# Designing a minibinder against a Streptomyces monooxygenase

How can a small helical protein grip a surface that mixes exposed hydrophobic groups with acidic side chains? Covering the former favors association, but covering the latter strips away water, a cost that polar partners must repay. This site on a Streptomyces antibiotic biosynthesis monooxygenase poses that problem for a 74-residue minibinder.

Target sequence: MEFIQIIDYETTQPEAVQALGERFRKEQEGVPGGPSRVMWLHDRDNPDRYVTLLEFPSYEEAMANSGRPEVQEFAARMTELCSREPVFSNCDLRERMER

Starting binder: MLSLAERVLERIKKRLGKRYDKALPYFEAADDDDPDAYAELLESLKEDVGATSSQAKYAIIMFWHGKREEREAQ

A model of the two together, with the target as the first chain:
């Protein structure tokens, strides 16, 4: 079952977050097993709040990705840029509708 | 002044609270070179220690970061 990881966080350094993410994505070009889709969202009503949505083909692939040392280090560096502890949600994709 | 490892452990302790002492052996036993280690550690923290998924993910990130930093400093 397709799997969605949700990372809900706050930062006062969104430019640093963007730069770190961009660097990581460049380093991961061509590396298999990463998320099939990533969306970076900014909350219109809470200016410091951001949400990252990561799509994976399965929970198992998401967990294998999370366990890679370079992904763990990326997560640690991102966490240091957050003004609070990130909140992680693990979701099975129950339905997708496209119009 | 606290070392990086000490600061990391304090953040994990703050996050896990009462569960910290119960969690510590699982962290020490986990082999971060084992491709299955993350999923197994996450499940152990949830099932045996009673951490939420978010608590466990955060704690693993911080603990493995501290271990890696110590190895690279040598």

All structures and binding effects here come from computation, and none is an experimental observation.

The site spans target helices bearing M63, Q72, E73, A76 and E80, a loop bearing E85, and strands bearing Q5, F88 and N90. The binder meets it mainly through helix 4, with help from helices 1 and 3. Every swap is in the binder, and each mutant is built from and compared with the current lead, initially the starting design.

## Y58T/W64E

Both swaps remove aromatic rings from helix 4: Y58 rests against target T79 and E85, and W64 against target Q72. Predicted affinity falls steeply, and the pair is dropped. The model finds no reliable binding arrangement. Small threonine and charged glutamate probably cannot cover the same surface, though either could be responsible.

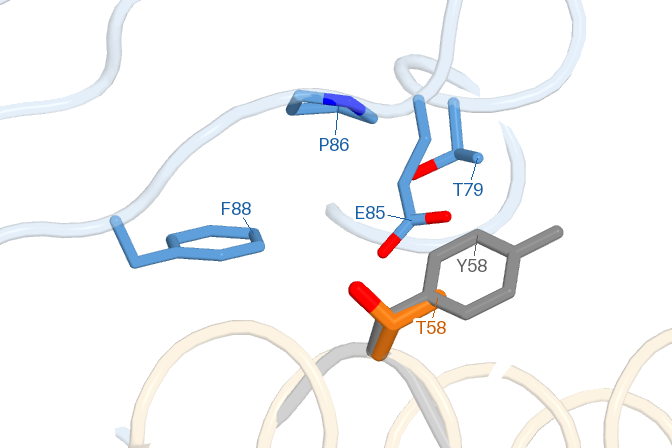
Y58T near target T79, E85, P86 and F88, with the mutant overlaid on the earlier pose (old side chain gray, new orange, target blue). Throughout, dashed lines are the polar contacts of just the one model drawn; only those that persist from model to model count as bonds in the text.

## I61L/E69T

Binder I61 nestles against target A75, A76 and F88, while binder E69 lies near the like charge of target E73. Predicted affinity falls, so the starting design stays. L61 keeps both alanines but trades F88 for Q72, T69 makes no lasting contact, and binder Y58 loses target T79. Leucine's different branching may fit this hydrophobic patch less well, outweighing any relief from repulsion.

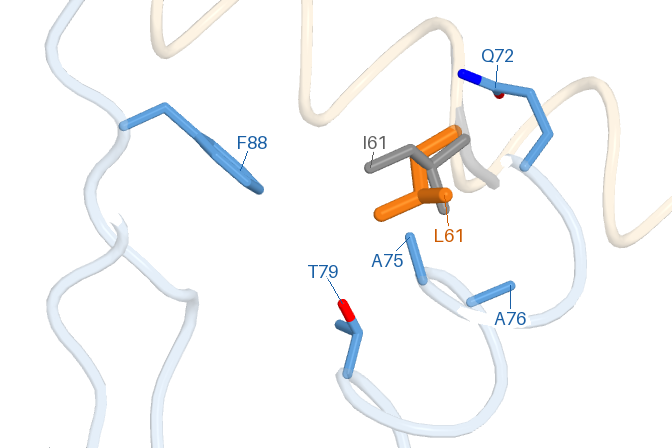
I61L among target Q72, A75, A76, T79 and F88.

## K57R/R68W

Binder K57 lies on target F88 and hydrogen-bonds to N90. Binder R68 touches target P69 and forms a salt bridge with E73. This mutant is discarded after a large fall in predicted affinity, with no dependable pose. Tryptophan cannot pair with an acid as arginine does, but the bulkier charged group at 57 may also interfere.

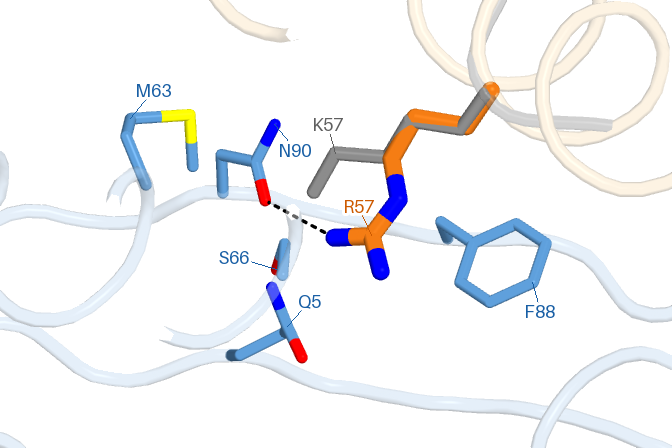
K57R with target Q5, F88 and N90 nearby.

## Q55R/K57E

Binder Q55 has no stable target contact, and K57 engages target F88 and N90. Predicted affinity rises, making this mutant the current lead. E57 retains both partners and adds a hydrogen bond to target Q5, while R55 only grazes target E85 and binder M62 loses target A76. The extra hydrogen bond and a positive charge near E85 could each help.

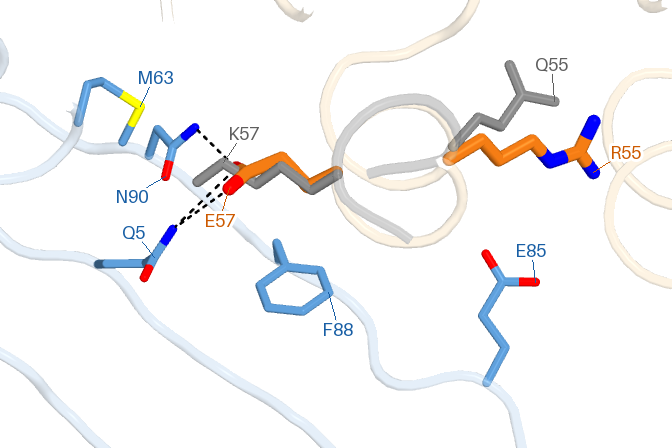
K57E and Q55R beside target Q5, E85, F88 and N90.

## L4K/E57Q

Binder L4, in helix 1, has no regular partner on the target, whereas E57 touches target F88 and hydrogen-bonds to Q5 and N90. Again predicted affinity rises, and both swaps are kept. K4 forms a salt bridge with target E80. Q57 keeps only the F88 contact, and binder S53 also loses its bond to N90. The new ion pair, or one less negative charge facing an acidic target, may outweigh those lost bonds.

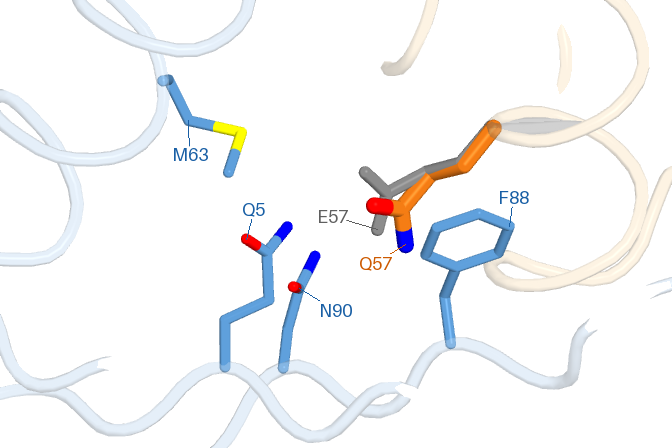
E57Q near target Q5, M63, F88 and N90.

## K4I/Y38I

These swaps replace binder K4, paired with target E80, and Y38, which spreads from helix 3 across target M63, S66, G67 and Q72. Predicted affinity falls sharply, leaving the current lead in place. No trustworthy pose emerges. Isoleucine offers neither lysine's charge nor tyrosine's flat face, and both losses could matter.

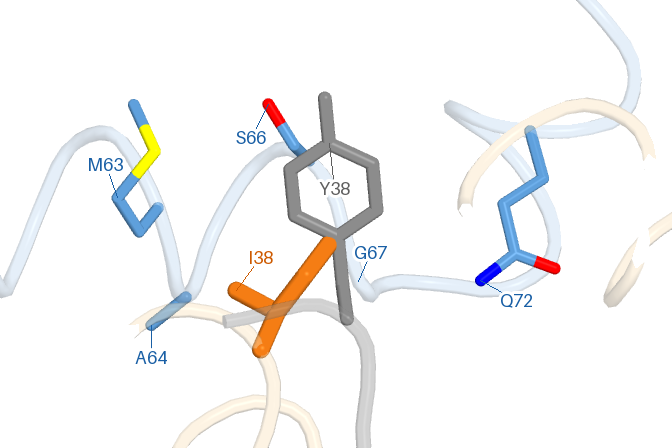
Y38I facing target M63, S66, G67 and Q72.

## Y38S/Y58E

Binder Y38 covers the target patch around G67, and Y58 now touches target T79, E85 and P86. Replacing both brings a large fall in predicted affinity, and neither swap is retained. The model cannot place the binder with confidence. Serine probably leaves a gap, while glutamate would bring a negative charge toward target E85.

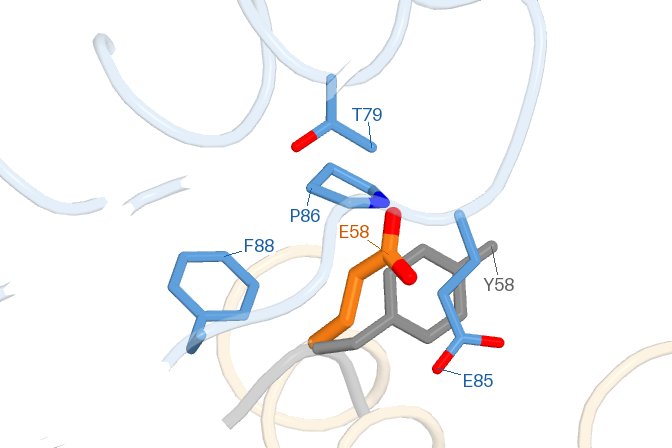
Y58E near target T79, E85 and P86, with the mutant overlaid on the earlier pose.

## D33R/Y58W

Binder D33 sits in a loop and just brushes target P69, while Y58 lies against target T79, E85 and P86. Predicted affinity rises, and this becomes the current lead. R33 still only brushes P69, and W58 packs against E85 alone, so the contacts do not explain the gain. A larger ring or better overall charge complementarity might contribute.

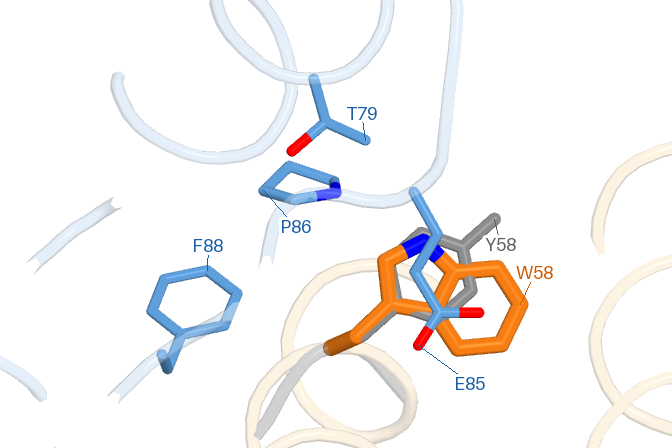
Y58W beside target T79, E85, P86 and F88.

## W58Y/R68Y

Binder W58 rests on target E85. Binder R68 now lies against target Q72 and E73, forming a salt bridge with the latter. Predicted affinity falls a long way, and the mutant is set aside. Y58 recovers its former contacts, but Y68 merely leans on E73. Binder H65 gains packing against E73 and loses a hydrogen bond to target E80. Since earlier leads tolerated Y58, losing the arginine is the likelier main cause.

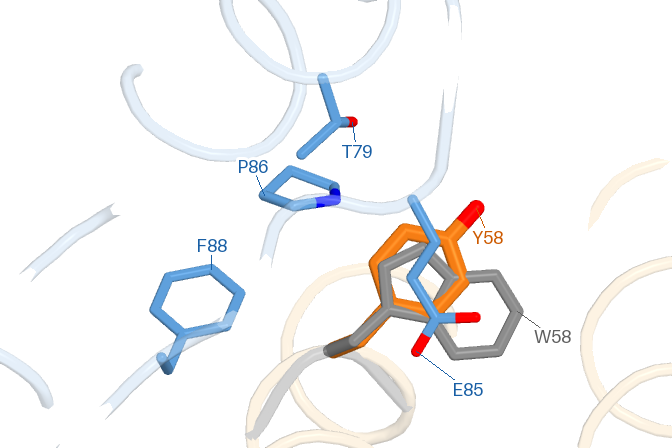
W58Y with target T79, E85, P86 and F88.

## R19K/R55Q

Binder R19 is a loop residue without a stable target contact, whereas R55 now packs against target E85 and forms a salt bridge with it. Predicted affinity holds about level, so the current lead stands. K19 remains unengaged and Q55 scarcely reaches E85. The lost bridge appears dispensable, perhaps because binder R15 also pairs with that acid and now packs against it.

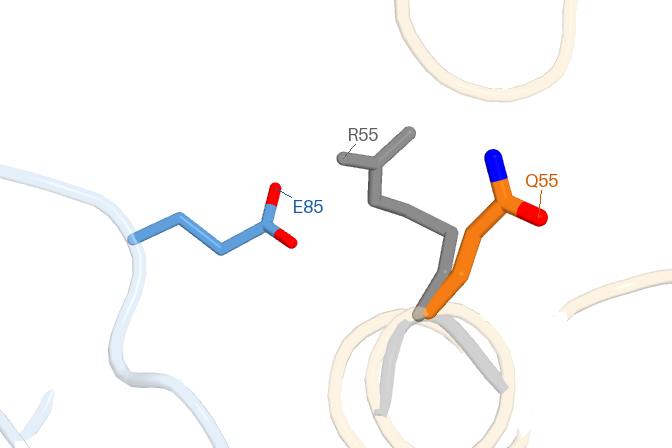
R55Q next to target E85.

## A39M/H65K

Binder A39 touches target M63, and H65 rests on target A76 while hydrogen-bonding to E73 and E80. There is little change in predicted affinity, and neither swap is adopted. M39 extends to target Y59 and E60 as well as M63. K65 packs against A76 and E80 without histidine's hydrogen bonds, while binder R55 loses target E85 and binder R68 loses Q72. Gains and losses may cancel.

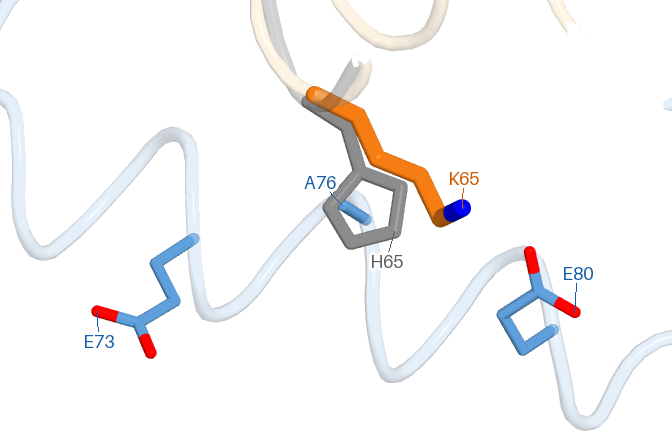
H65K near target E73, A76 and E80.

## R55Q/H65K

This mutant replaces both binder R55, paired with target E85, and H65, which contacts target E73, A76 and E80. Predicted affinity is essentially unchanged, as is the current lead. Q55 has no lasting contact, K65 again lies on A76 and E80, and binder R68 loses its E73 salt bridge. Binder R11 gains a bridge to E80 and R15 packs against E85, suggesting that charged contacts here can substitute for one another.

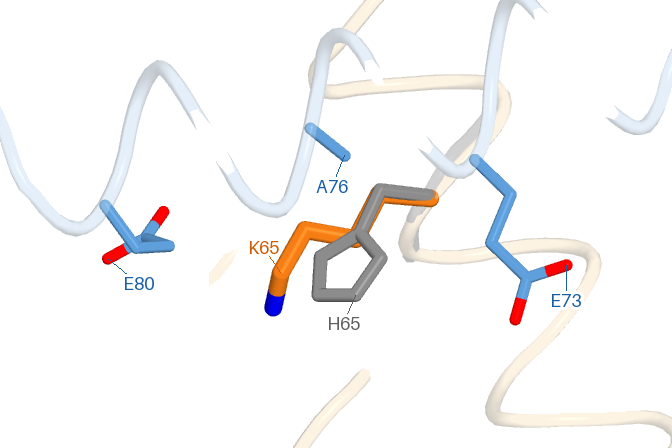
H65K in this mutant, beside target E73, A76 and E80.

## P35I/Y38T

Both positions lie in helix 3, where binder P35 touches the target's R68 and Y38 covers target M63, S66, G67 and Q72. Predicted affinity falls heavily, and the swaps are rejected. No credible pose remains. Threonine is probably too short to span tyrosine's patch, and removing proline could also alter the start of the helix.

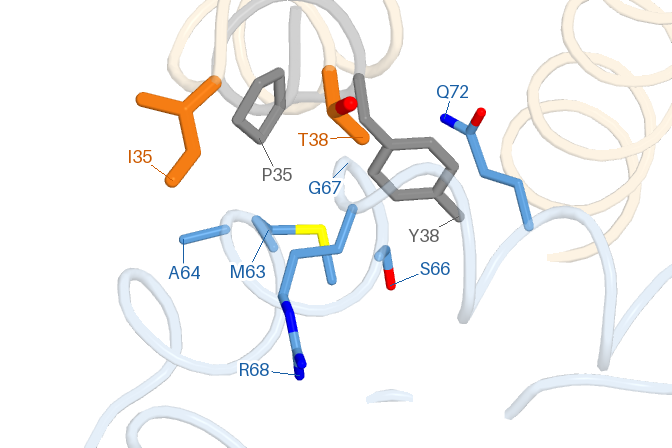
Y38T and P35I near target M63, S66, G67, R68 and Q72.

## Y38R/Q57E

Binder Y38 lies across the target surface from M63 to Q72, and Q57 rests on target F88. With a fall in predicted affinity, this pair also goes no further. R38 keeps S66 and G67 but misses M63 and Q72, and binder R68 loses packing against target E73. E57 keeps F88 and restores a hydrogen bond to N90. An earlier lead accommodated E57, so arginine's partial coverage is the stronger suspect.

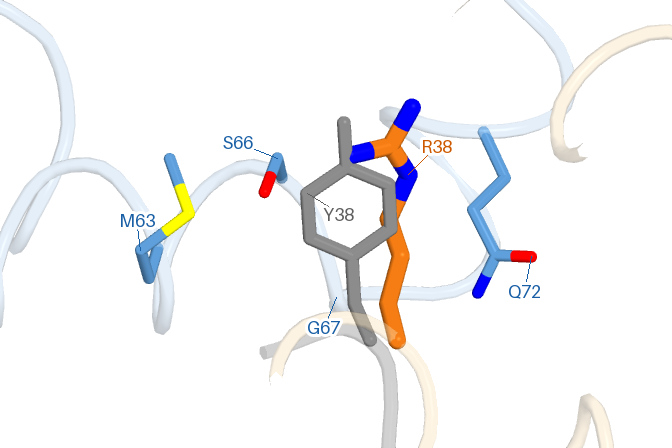
Y38R against target M63, S66, G67 and Q72.

## Y38F/S53A

Each swap removes a hydroxyl, one from binder Y38 on the target's G67 patch and one from S53, which only skims target N90. Predicted affinity falls drastically, and the current lead is retained. Neither new residue holds a target contact, and binder R15 and R55 both lose their bridges to target E85. The binder seems to have shifted. Tyrosine's hydroxyl may matter, although no hydrogen bond from it is identified and S53A could contribute.

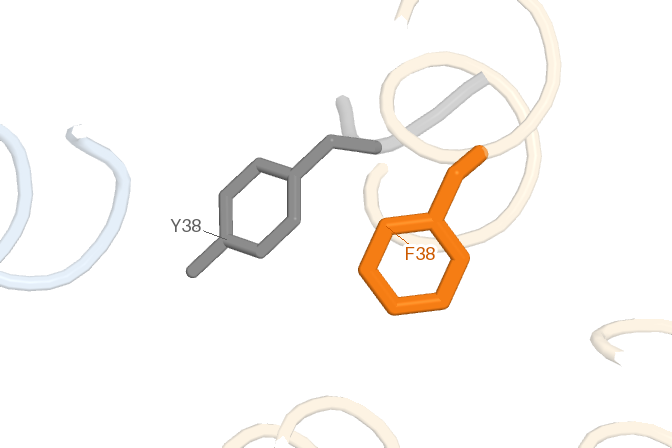
Y38F with the earlier binder overlaid on the new pose, and no target residue close enough to be drawn.

## M62Y/R68E

Binder M62 makes glancing contact with target T79, while binder R68 touches target Q72 and pairs with E73. The fall in predicted affinity is large, so these swaps are not kept. Y62 packs against T79 and binder W58 gains contacts with target T79 and P86, but E68 has no steady partner. Binder R55 also loses target E85, and H65 its bond to E80. Repulsion between E68 and target E73 plausibly contributes.

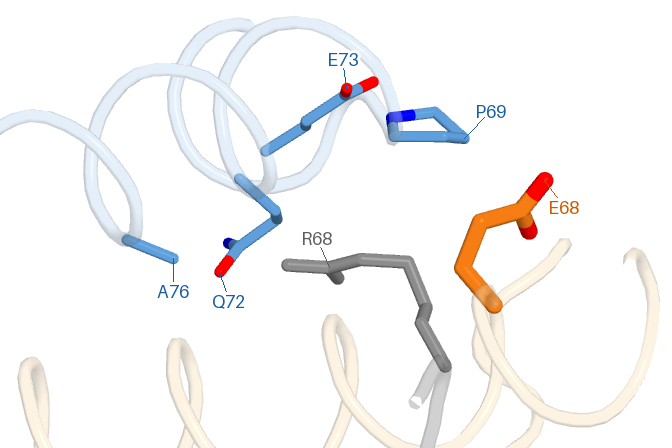
Binder R68E near target P69, Q72, E73 and A76.

## The resulting design

The best design is the lead established by D33R/Y58W. It differs from the start by L4K/D33R/Q55R/K57Q/Y58W, with much higher predicted affinity and a confidently modelled interface.

Final binder: MLSKAERVLERIKKRLGKRYDKALPYFEAADDRDPDAYAELLESLKEDVGATSSRAQWAIIMFWHGKREEREAQ

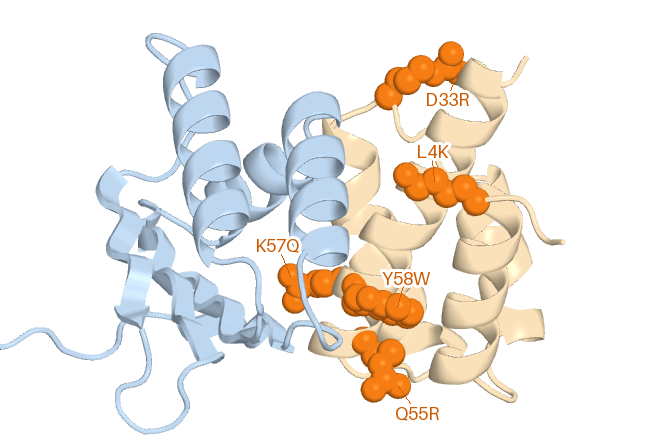
The whole final complex, with the target pale blue, the binder pale orange and the changed side chains as orange spheres.

## What this target wants

Because the swaps came in pairs, individual preferences remain inferences. The predictions most consistently favor tyrosine at binder position 38, spread over target M63, S66, G67 and Q72. Every mutant replacing it has lower predicted affinity, even with phenylalanine.

Along helix 4, they favor isoleucine at 61 against target A75, A76 and F88, and aromatic rings at 58 (preferably tryptophan) and 64 against target E85 and Q72. Binder S54 hydrogen-bonds to the backbone of target F88, and glutamine or glutamate at 57 can rest on its ring.

The target's acids favor basic or hydrogen-bonding partners, especially arginine at binder position 68 beside E73, although its salt bridge alone does not explain that preference. Binder R15 and R55 pair with E85, and H65 bonds to E73 and E80, but 55 tolerates glutamine and 65 lysine. Binder K4 and R33 accompany gains without holding firm contacts in the final model.

The predictions argue against replacing Y38, putting small or acidic residues at 58, and placing aromatic or acidic residues at 68.